The target is a plant protein containing an anaphase-promoting complex subunit 4-like WD40 domain: MARQKLKSLITCFTPDGDYFAVLSPSGIVKIWNTKSGSLVAEWKQTDAPSEASISCMACSFIGKKRRKEHGTCLLAVGSNAGEVFAVDVFTGEEKWKSPGCHADGIVGLSFTNRGRILHTVGNDGIASEMNSESGEVVRTFKVSKTHISSSASCDEQLLAIASGKIRIFRWESGKELLKFSADGAS

The starting design is a 63-residue minibinder: SEDYEDSLLFIDKKTGEYVKYFKKDNQLVAEYEDEEYVINLSQILQMPPEYQRRLLRILRRRR

Predicted complex (target, then binder):
Amino acid sequence: MARQKLKSLITCFTPDGDYFAVLSPSGIVKIWNTKSGSLVAEWKQTDAPSEASISCMACSFIGKKRRKEHGTCLLAVGSNAGEVFAVDVFTGEEKWKSPGCHADGIVGLSFTNRGRILHTVGNDGIASEMNSESGEVVRTFKVSKTHISSSASCDEQLLAIASGKIRIFRWESGKELLKFSADGAS
Amino acid sequence: SEDYEDSLLFIDKKTGEYVKYFKKDNQLVAEYEDEEYVINLSQILQMPPEYQRRLLRILRRRR
């Protein structure tokens, strides 16, 4: 069978697993309480810095033990144009923008260091480390010479990317630790 | 746990709105707003561990 062209659903969980954010293609963001199943917030993302489609999201609480303080949860959003910005997850209120973060689309966002750091990965094979509160890029490093289709941060120390194979990097050094084949890789 | 074993479902009982994860054609997909979506690696790895394990169990089933 030829590979199907299906779009990915853009979602993320809060770190405690209590809330689940889903973005529709129309730009509506809905927030679910995972324990009750109830929708607890709904808003439309209308303040994107460009007309590029949003490609990924990640959530984190800013500051320690803030899940009970409504409005302290940050939603980071990455676009197909390489832009990253952050909003309040429950209201959609913009906190900051970082419009030149990558030269190509964002394929991965992850908060680490208790939400203080936001890691980004672009189709361009570049990974970055950003200050979560300001959106300032602290450093960048190259993780691939070829196009990256997806990525994820694991265990706050590791980056996994998919570019034909599964490759594992350490965020601190940017060094590749492991590489292995993924079954049914495209 | 019966039908639940074949999918992961988040549903608002008041509105009937839902997100459903299930296996189709040997891959994980999500259904949301009457559309189907492919689940990528980053989405799985960002989930709480209990949901990751649940989805992997669903993927490993024969049907």
């Amino acid at each position: 069978m030829a590979r199907q062209k299906l779009k990915s659903l853009i979602t993320c969980f809060t770190p405690d697993g209590d809330y689940f954010a889903v973005l529709s293609p129309s730009g509506i963001v809905k927030i679910w309480n995972t324990k009750s199943g109830s929708l607890v917030a709904e808003w439309k993302q209308t303040d994107a810095p460009s007309e590029a489609s949003i490609s990924c999201m990640a959530c984190s609480f800013i500051g320690k033990k803030r899940r009970k303080e409504h409005g302290t949860c940050l939603l980071a959003v990455g676009s197909n144009a390489g832009e990253v910005f952050a909003v309040d997850v429950f209201t959609g209120e913009e906190k900051w923008k970082s419009p030149g973060c990558h030269a190509d689309g964002i394929v991965g966002l992850s908060f680490t260091n208790r939400g203080r750091i936001l890691h980004t990965v672009g189709n361009d094979g570049i990974a970055s480390e950003m200050n979560s509160e300001s959106g300032e890029v602290v450093r960048t490093f190259k993780v691939s010479k070829t196009h990256i289709s997806s990525s994820a941060s694991c265990d706050e120390q590791l980056l996994a990317i998919a570019s034909g194979k599964i490759r594992i990097f350490r965020w601190e050094s940017g060094k590749e630790l492991l590489k292995f084949s993924a079954d049914g890789a495209s | 746990s019966e039908d639940y074993e074949d999918s992961l479902l988040f549903i608002d009982k008041k509105t009937g709105e839902y997100v459903k994860y299930f296996k189709k054609d040997n891959q994980l997909v999500a259904e949301y707003e009457d559309e189907e979506y492919v689940i990528n690696l980053s989405q799985i790895l960002q989930m709480p561990p209990e949901y990751q394990r649940r989805l992997l169990r669903i993927l490993r089933r024969r049907r």

The site centres on the target's hydrophobic Phe13, Phe20, Val22 and Trp32, with Lys30 nearby and exposed backbone at Lys7 to Leu9 and Gly37 to Leu39. All structures and outcomes here are computed predictions, untested by experiment. Each mutant is made from the best design so far, called the template; mutated residues belong to the binder, and the residues they touch belong to the target.

The first mutant combines E17S, A30S and E33K. Both glutamates form salt bridges with Lys30, Glu17 also rests on Trp32 and Leu39, and Ala30 grazes Leu9. After these mutations, the binder is predicted to lose affinity relative to the template. Ser17 keeps Trp32 and hydrogen-bonds to Lys30, and Ser30 still grazes Leu9, but Lys33 puts a positive charge beside Lys30. Trading attraction for repulsion probably accounts for the loss.

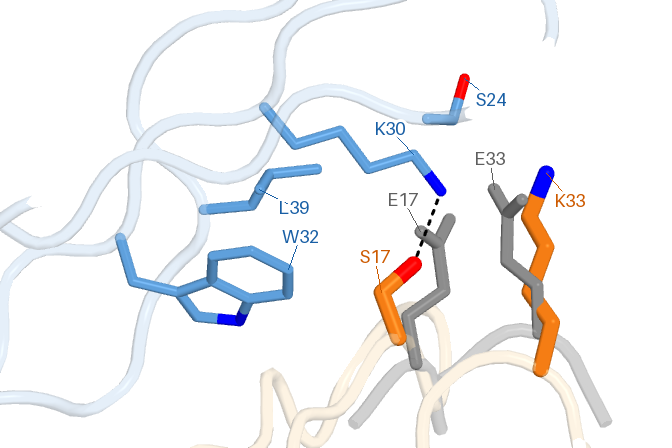
E17S and E33K near target Lys30, Trp32 and Leu39, with old side chains gray, new ones orange and target residues blue. These views use one predicted model apiece and draw its polar contacts as dashes; the text goes by what most predictions agree on, which may be fewer bonds.

E17W, E33W and Q43I replace the same glutamates along with Gln43, which hydrogen-bonds to the Leu9 backbone. According to the prediction, this mutant binds far worse than the template. It cannot be placed reliably on the target, so its contacts are unknown, but the new side chains can supply neither the salt bridges nor glutamine's hydrogen bond.

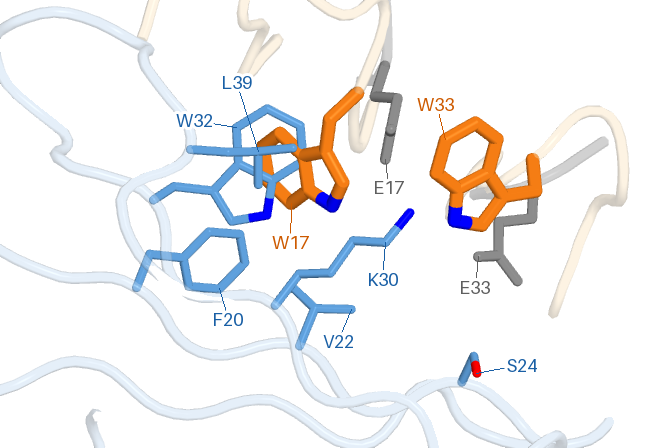
E17W and E33W, laid onto the template's pose, near target Lys30 and Trp32.

Next come D12F, Y21F and Y37I. Asp12 touches Trp32 and Ser38 and hydrogen-bonds to the Gly37 and Leu39 backbone, Tyr21 meets Phe20, and Tyr37 lies along Lys7 to Leu9. Here predicted binding worsens sharply, leaving no dependable arrangement. Losing the polar aspartate or the flat ring at position 37 could be responsible.

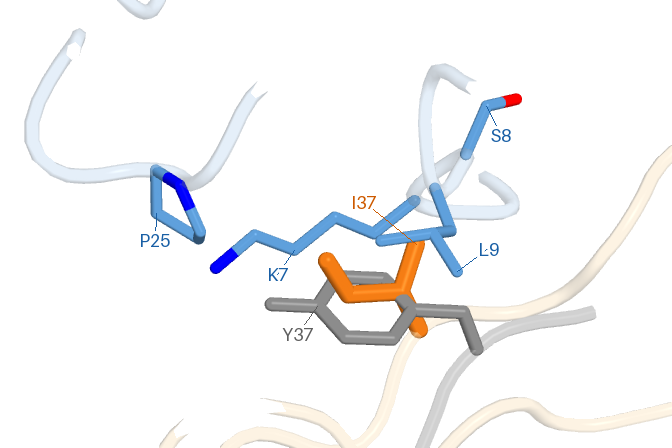
Y37I beside target Lys7, Ser8, Leu9 and Pro25.

D12M, Y18W and Y37W revisit those two loop contacts and add Tyr18, which only brushes Trp32. The modelled result is a large regression from the template, with the binder's position unresolved. Methionine cannot mimic aspartate's hydrogen bonding, and tryptophan may be too bulky at position 37.

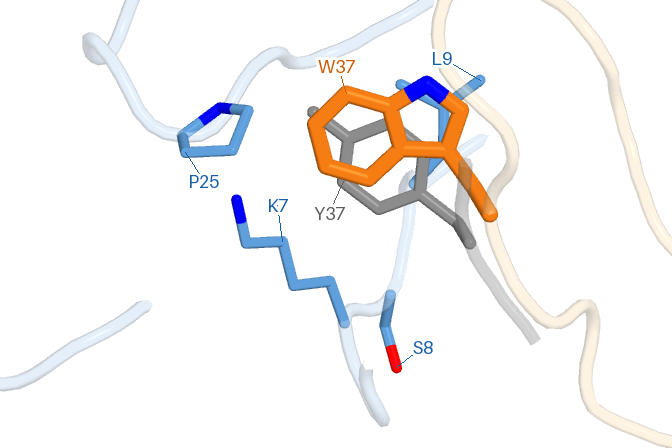
Y37W against target Lys7 to Leu9 and Pro25.

T15F, E17W and E33H alter Thr15, in light contact with Leu39, and both partners of Lys30. If the binder takes these on, its engagement is expected to be severely impaired. No trustworthy complex emerges; removing both negative charges is again a plausible cause.

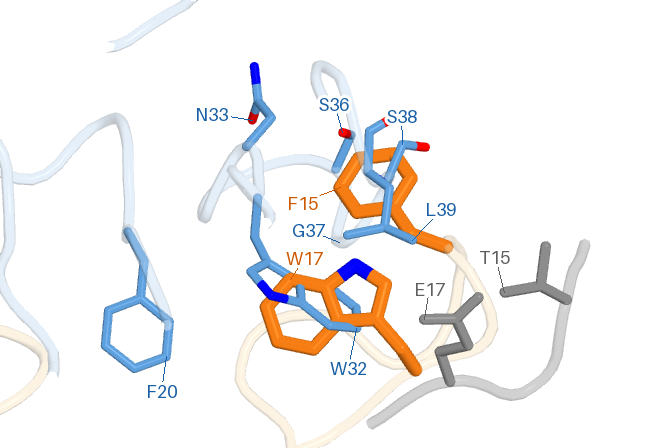
E17W and T15F, laid onto the template's pose, near target Trp32 and Leu39.

A30F, Q43I and Y51T change Ala30 and Gln43, both beside Leu9, and Tyr51, which leans on Phe13. With them, the binder shows a large loss in predicted affinity and has no settled placement. It may miss the glutamine's hydrogen bond or the tyrosine's ring, or lack room for phenylalanine.

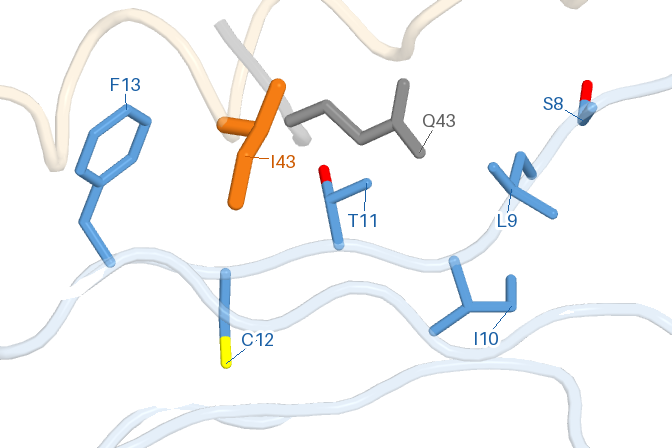
Q43I alongside target Ser8 to Phe13.

In I11T, Y18I and Y32W, the first two positions skim Trp32, while Tyr32 covers Leu9, Val22 and Ser24. The prediction has this mutant binding far more weakly than the template. Its geometry is too uncertain to show why, though a larger ring might crowd position 32.

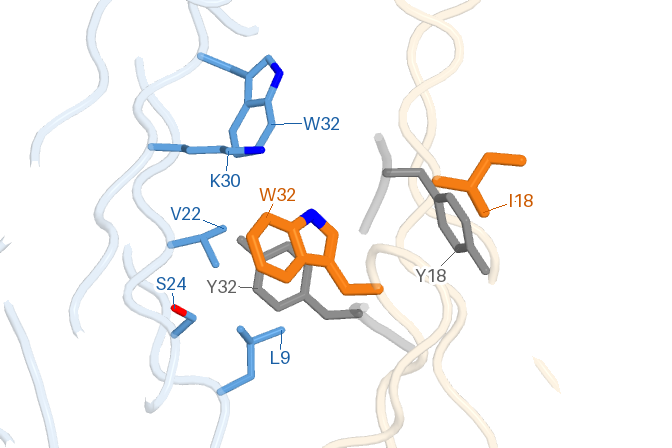
Y32W and Y18I near target Leu9, Val22, Ser24 and Trp32.

Y37L, Q43L and Y51L put leucine in place of the ring along Lys7 to Leu9, the hydrogen bond to Leu9 and the ring on Phe13. In consequence, computed binding worsens greatly, with no reliable fit. Hydrophobicity alone seems a poor substitute for shape and hydrogen bonding.

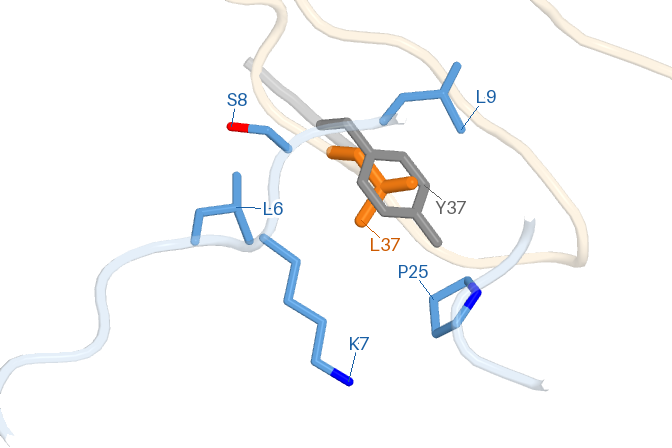
Y37L beside target Leu6 to Leu9 and Pro25.

Y32M, Y37F and V38L are also made on the starting design. Tyr32 covers Leu9, Val22 and Ser24, Tyr37 follows Lys7 to Leu9, and Val38 touches Leu6 while its backbone bonds to Lys7 and Ser8. The predicted result is an improvement, and this mutant becomes the template. Met32 reaches Val22, Ser24, Pro25, Lys30 and Trp32; Phe37 keeps the old contacts and adds Pro25; Leu38 retains only the backbone bond to Lys7. The binder's Glu33 and Glu35 also gain Pro25, and its Val19 gains Val22. A flexible methionine and a ring without its hydroxyl may let the surfaces settle together, although no single mutation can be credited.

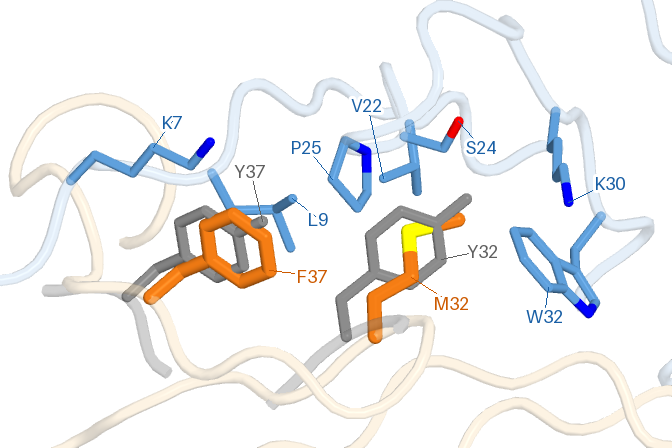
Y32M and Y37F among target Leu9, Val22, Pro25 and Trp32.

F10W, E35W and L38T follow. Phe10 sits among Phe13, Phe20 and Thr34, Glu35 touches Pro25 and forms a salt bridge with Lys7, and Leu38 pairs with the Lys7 backbone. Should the binder adopt these, its modelled engagement is badly impaired, and its placement becomes doubtful. Tryptophan may overfill the space at position 10, and the lost charge could also matter.

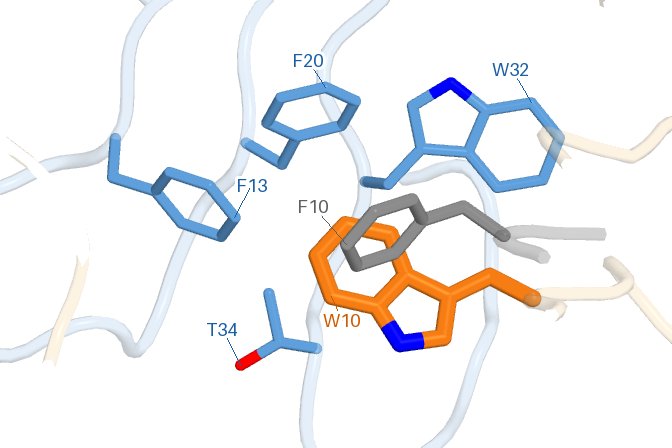
F10W among target Phe13, Phe20, Trp32 and Thr34.

I11E, Y21F and N40P affect Ile11, which grazes Trp32 and Gly37, Tyr21 on Phe20, and Asn40, which has no steady partner. After these mutations, the binder shows a predicted gain in affinity, and all three enter the template. Glu11 makes a backbone hydrogen bond with Gly37, Phe21 keeps Phe20, and Pro40 brushes Ser8. Elsewhere, binder Val29 gains Leu6, and Met32 and Ile39 gain Leu9, while Val19 loses Val22 and Ser42 loses Ala152. Since the new bond does not use glutamate's side chain, the benefit may lie in how the backbone sits, perhaps helped by proline stiffening its loop.

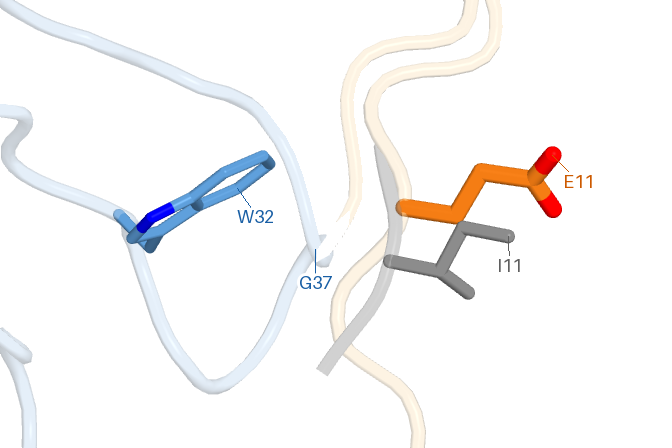
I11E near target Trp32 and Gly37.

D12N, F21L and A30K change Asp12 on the Gly37 to Leu39 loop, Phe21 on Phe20, and Ala30 near Leu9. By the prediction, this mutant binds far worse than the template, with no clear docking geometry. Even asparagine may be an inadequate stand-in for aspartate, but the lost ring and the long, charged lysine are also suspects.

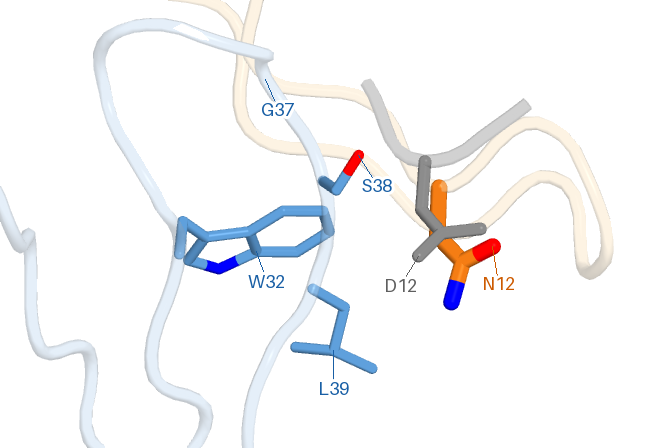
D12N beside target Trp32 and Gly37 to Leu39.

F10Y, E33P and P40N replace Phe10, whose aromatic neighbours now include Trp32, Glu33 against Pro25 and Lys30, and Pro40 near Ser8. Their predicted consequence is that binding worsens greatly, and no contacts can be trusted. Burying a hydroxyl, losing a salt bridge and loosening the loop could each contribute.

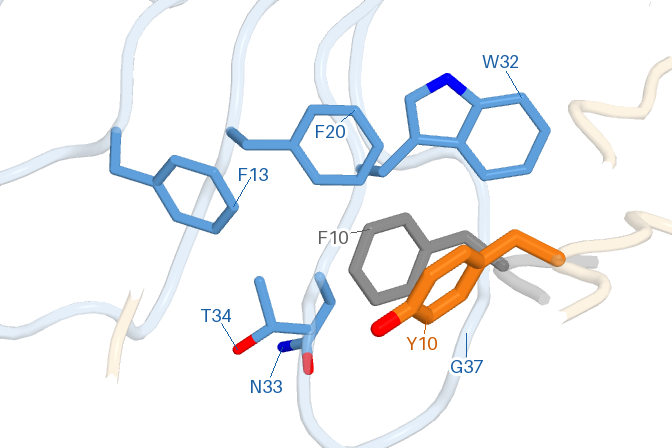
F10Y among target Phe13, Phe20, Trp32 and Thr34.

E11D, E33F and L38I involve Glu11's backbone bond to Gly37, Glu33's contacts with Pro25 and Lys30, and Leu38's backbone bonds to Lys7 and now Leu9. The computed result is a regression from the template. Asp11 keeps its bond, and Phe33 spreads over Leu9, Val22, Ser24, Pro25 and Lys30. Ile38 touches Leu6 but bonds only to Lys7, while binder Val29 and Ile39 lose their contacts. The added packing apparently fails to repay these losses and the missing salt bridge.

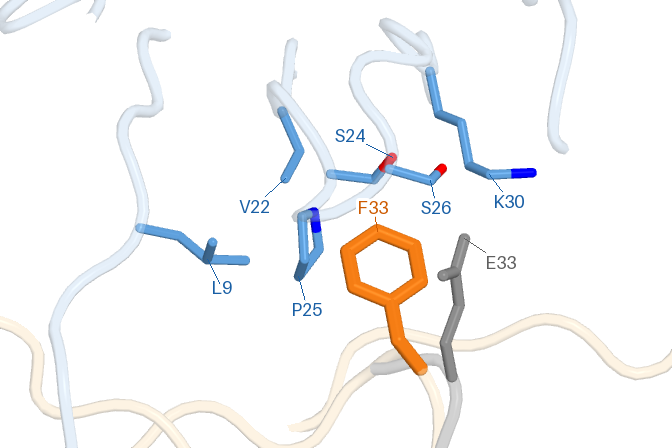
E33F near target Leu9, Val22, Pro25 and Lys30.

F10Y, E17R and E35A change Phe10 in its aromatic cluster, Glu35, now only grazing Pro25, and Glu17, which pairs with Lys30 and rests on Trp32 and Leu39 near the target's Glu42. If the binder takes these on, engagement is expected to be greatly impaired. No credible placement remains. Arginine might suit Glu42, but repulsion from Lys30 or the added hydroxyl at position 10 may outweigh that.

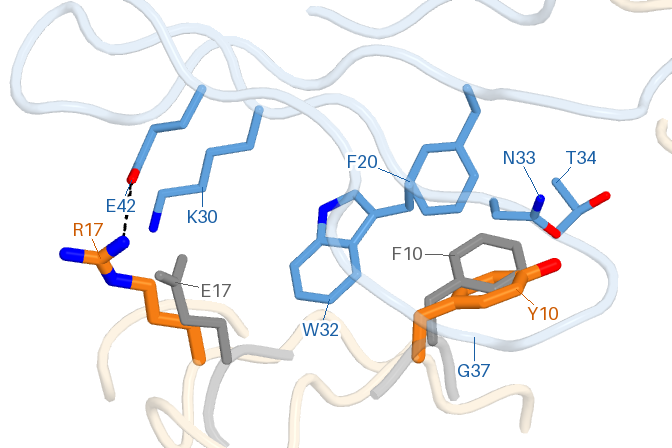
F10Y and E17R near target Phe20, Lys30, Trp32 and Glu42.

The best design carries I11E, Y21F, Y32M, Y37F, V38L and N40P, has a confidently modelled interface, and is predicted to bind far better than the start: SEDYEDSLLFEDKKTGEYVKFFKKDNQLVAEMEDEEFLIPLSQILQMPPEYQRRLLRILRRRR

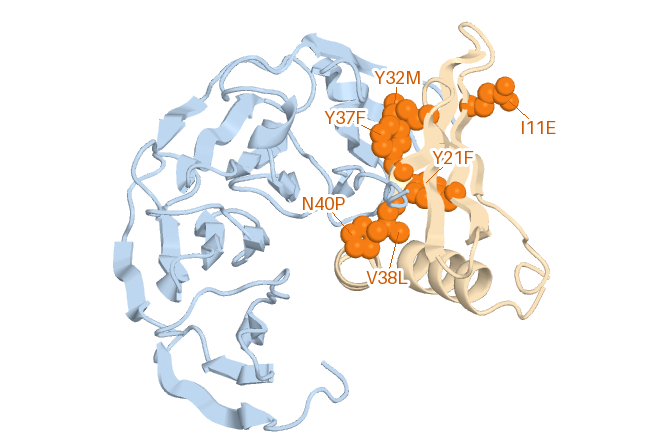
The final complex, with the target pale blue, the binder pale orange and side chains that differ from the start as orange spheres.

The predictions favor a binder with closely fitted hydrophobic side chains: Phe10 among the target's aromatic rings, Phe21 on Phe20, Tyr51 on Phe13, and a flexible Met32 and flat Phe37 around Leu9 and Pro25. They favor glutamates at binder positions 17 and 33 facing Lys30, and polar Asp12 and Gln43 bonding to the target's backbone. Binder positions 11 and 12 pair through their backbone with Gly37, as does position 38 with Lys7 and Leu9, with proline accepted nearby at 40.

Because mutations always come in groups, these preferences remain inferences. With that caution, the predictions argue against removing or reversing the charges facing target Lys30, enlarging binder Phe10, placing aliphatic or oversized residues at position 37, and exchanging the hydrogen-bonding side chains at 12 and 43 for hydrophobic bulk.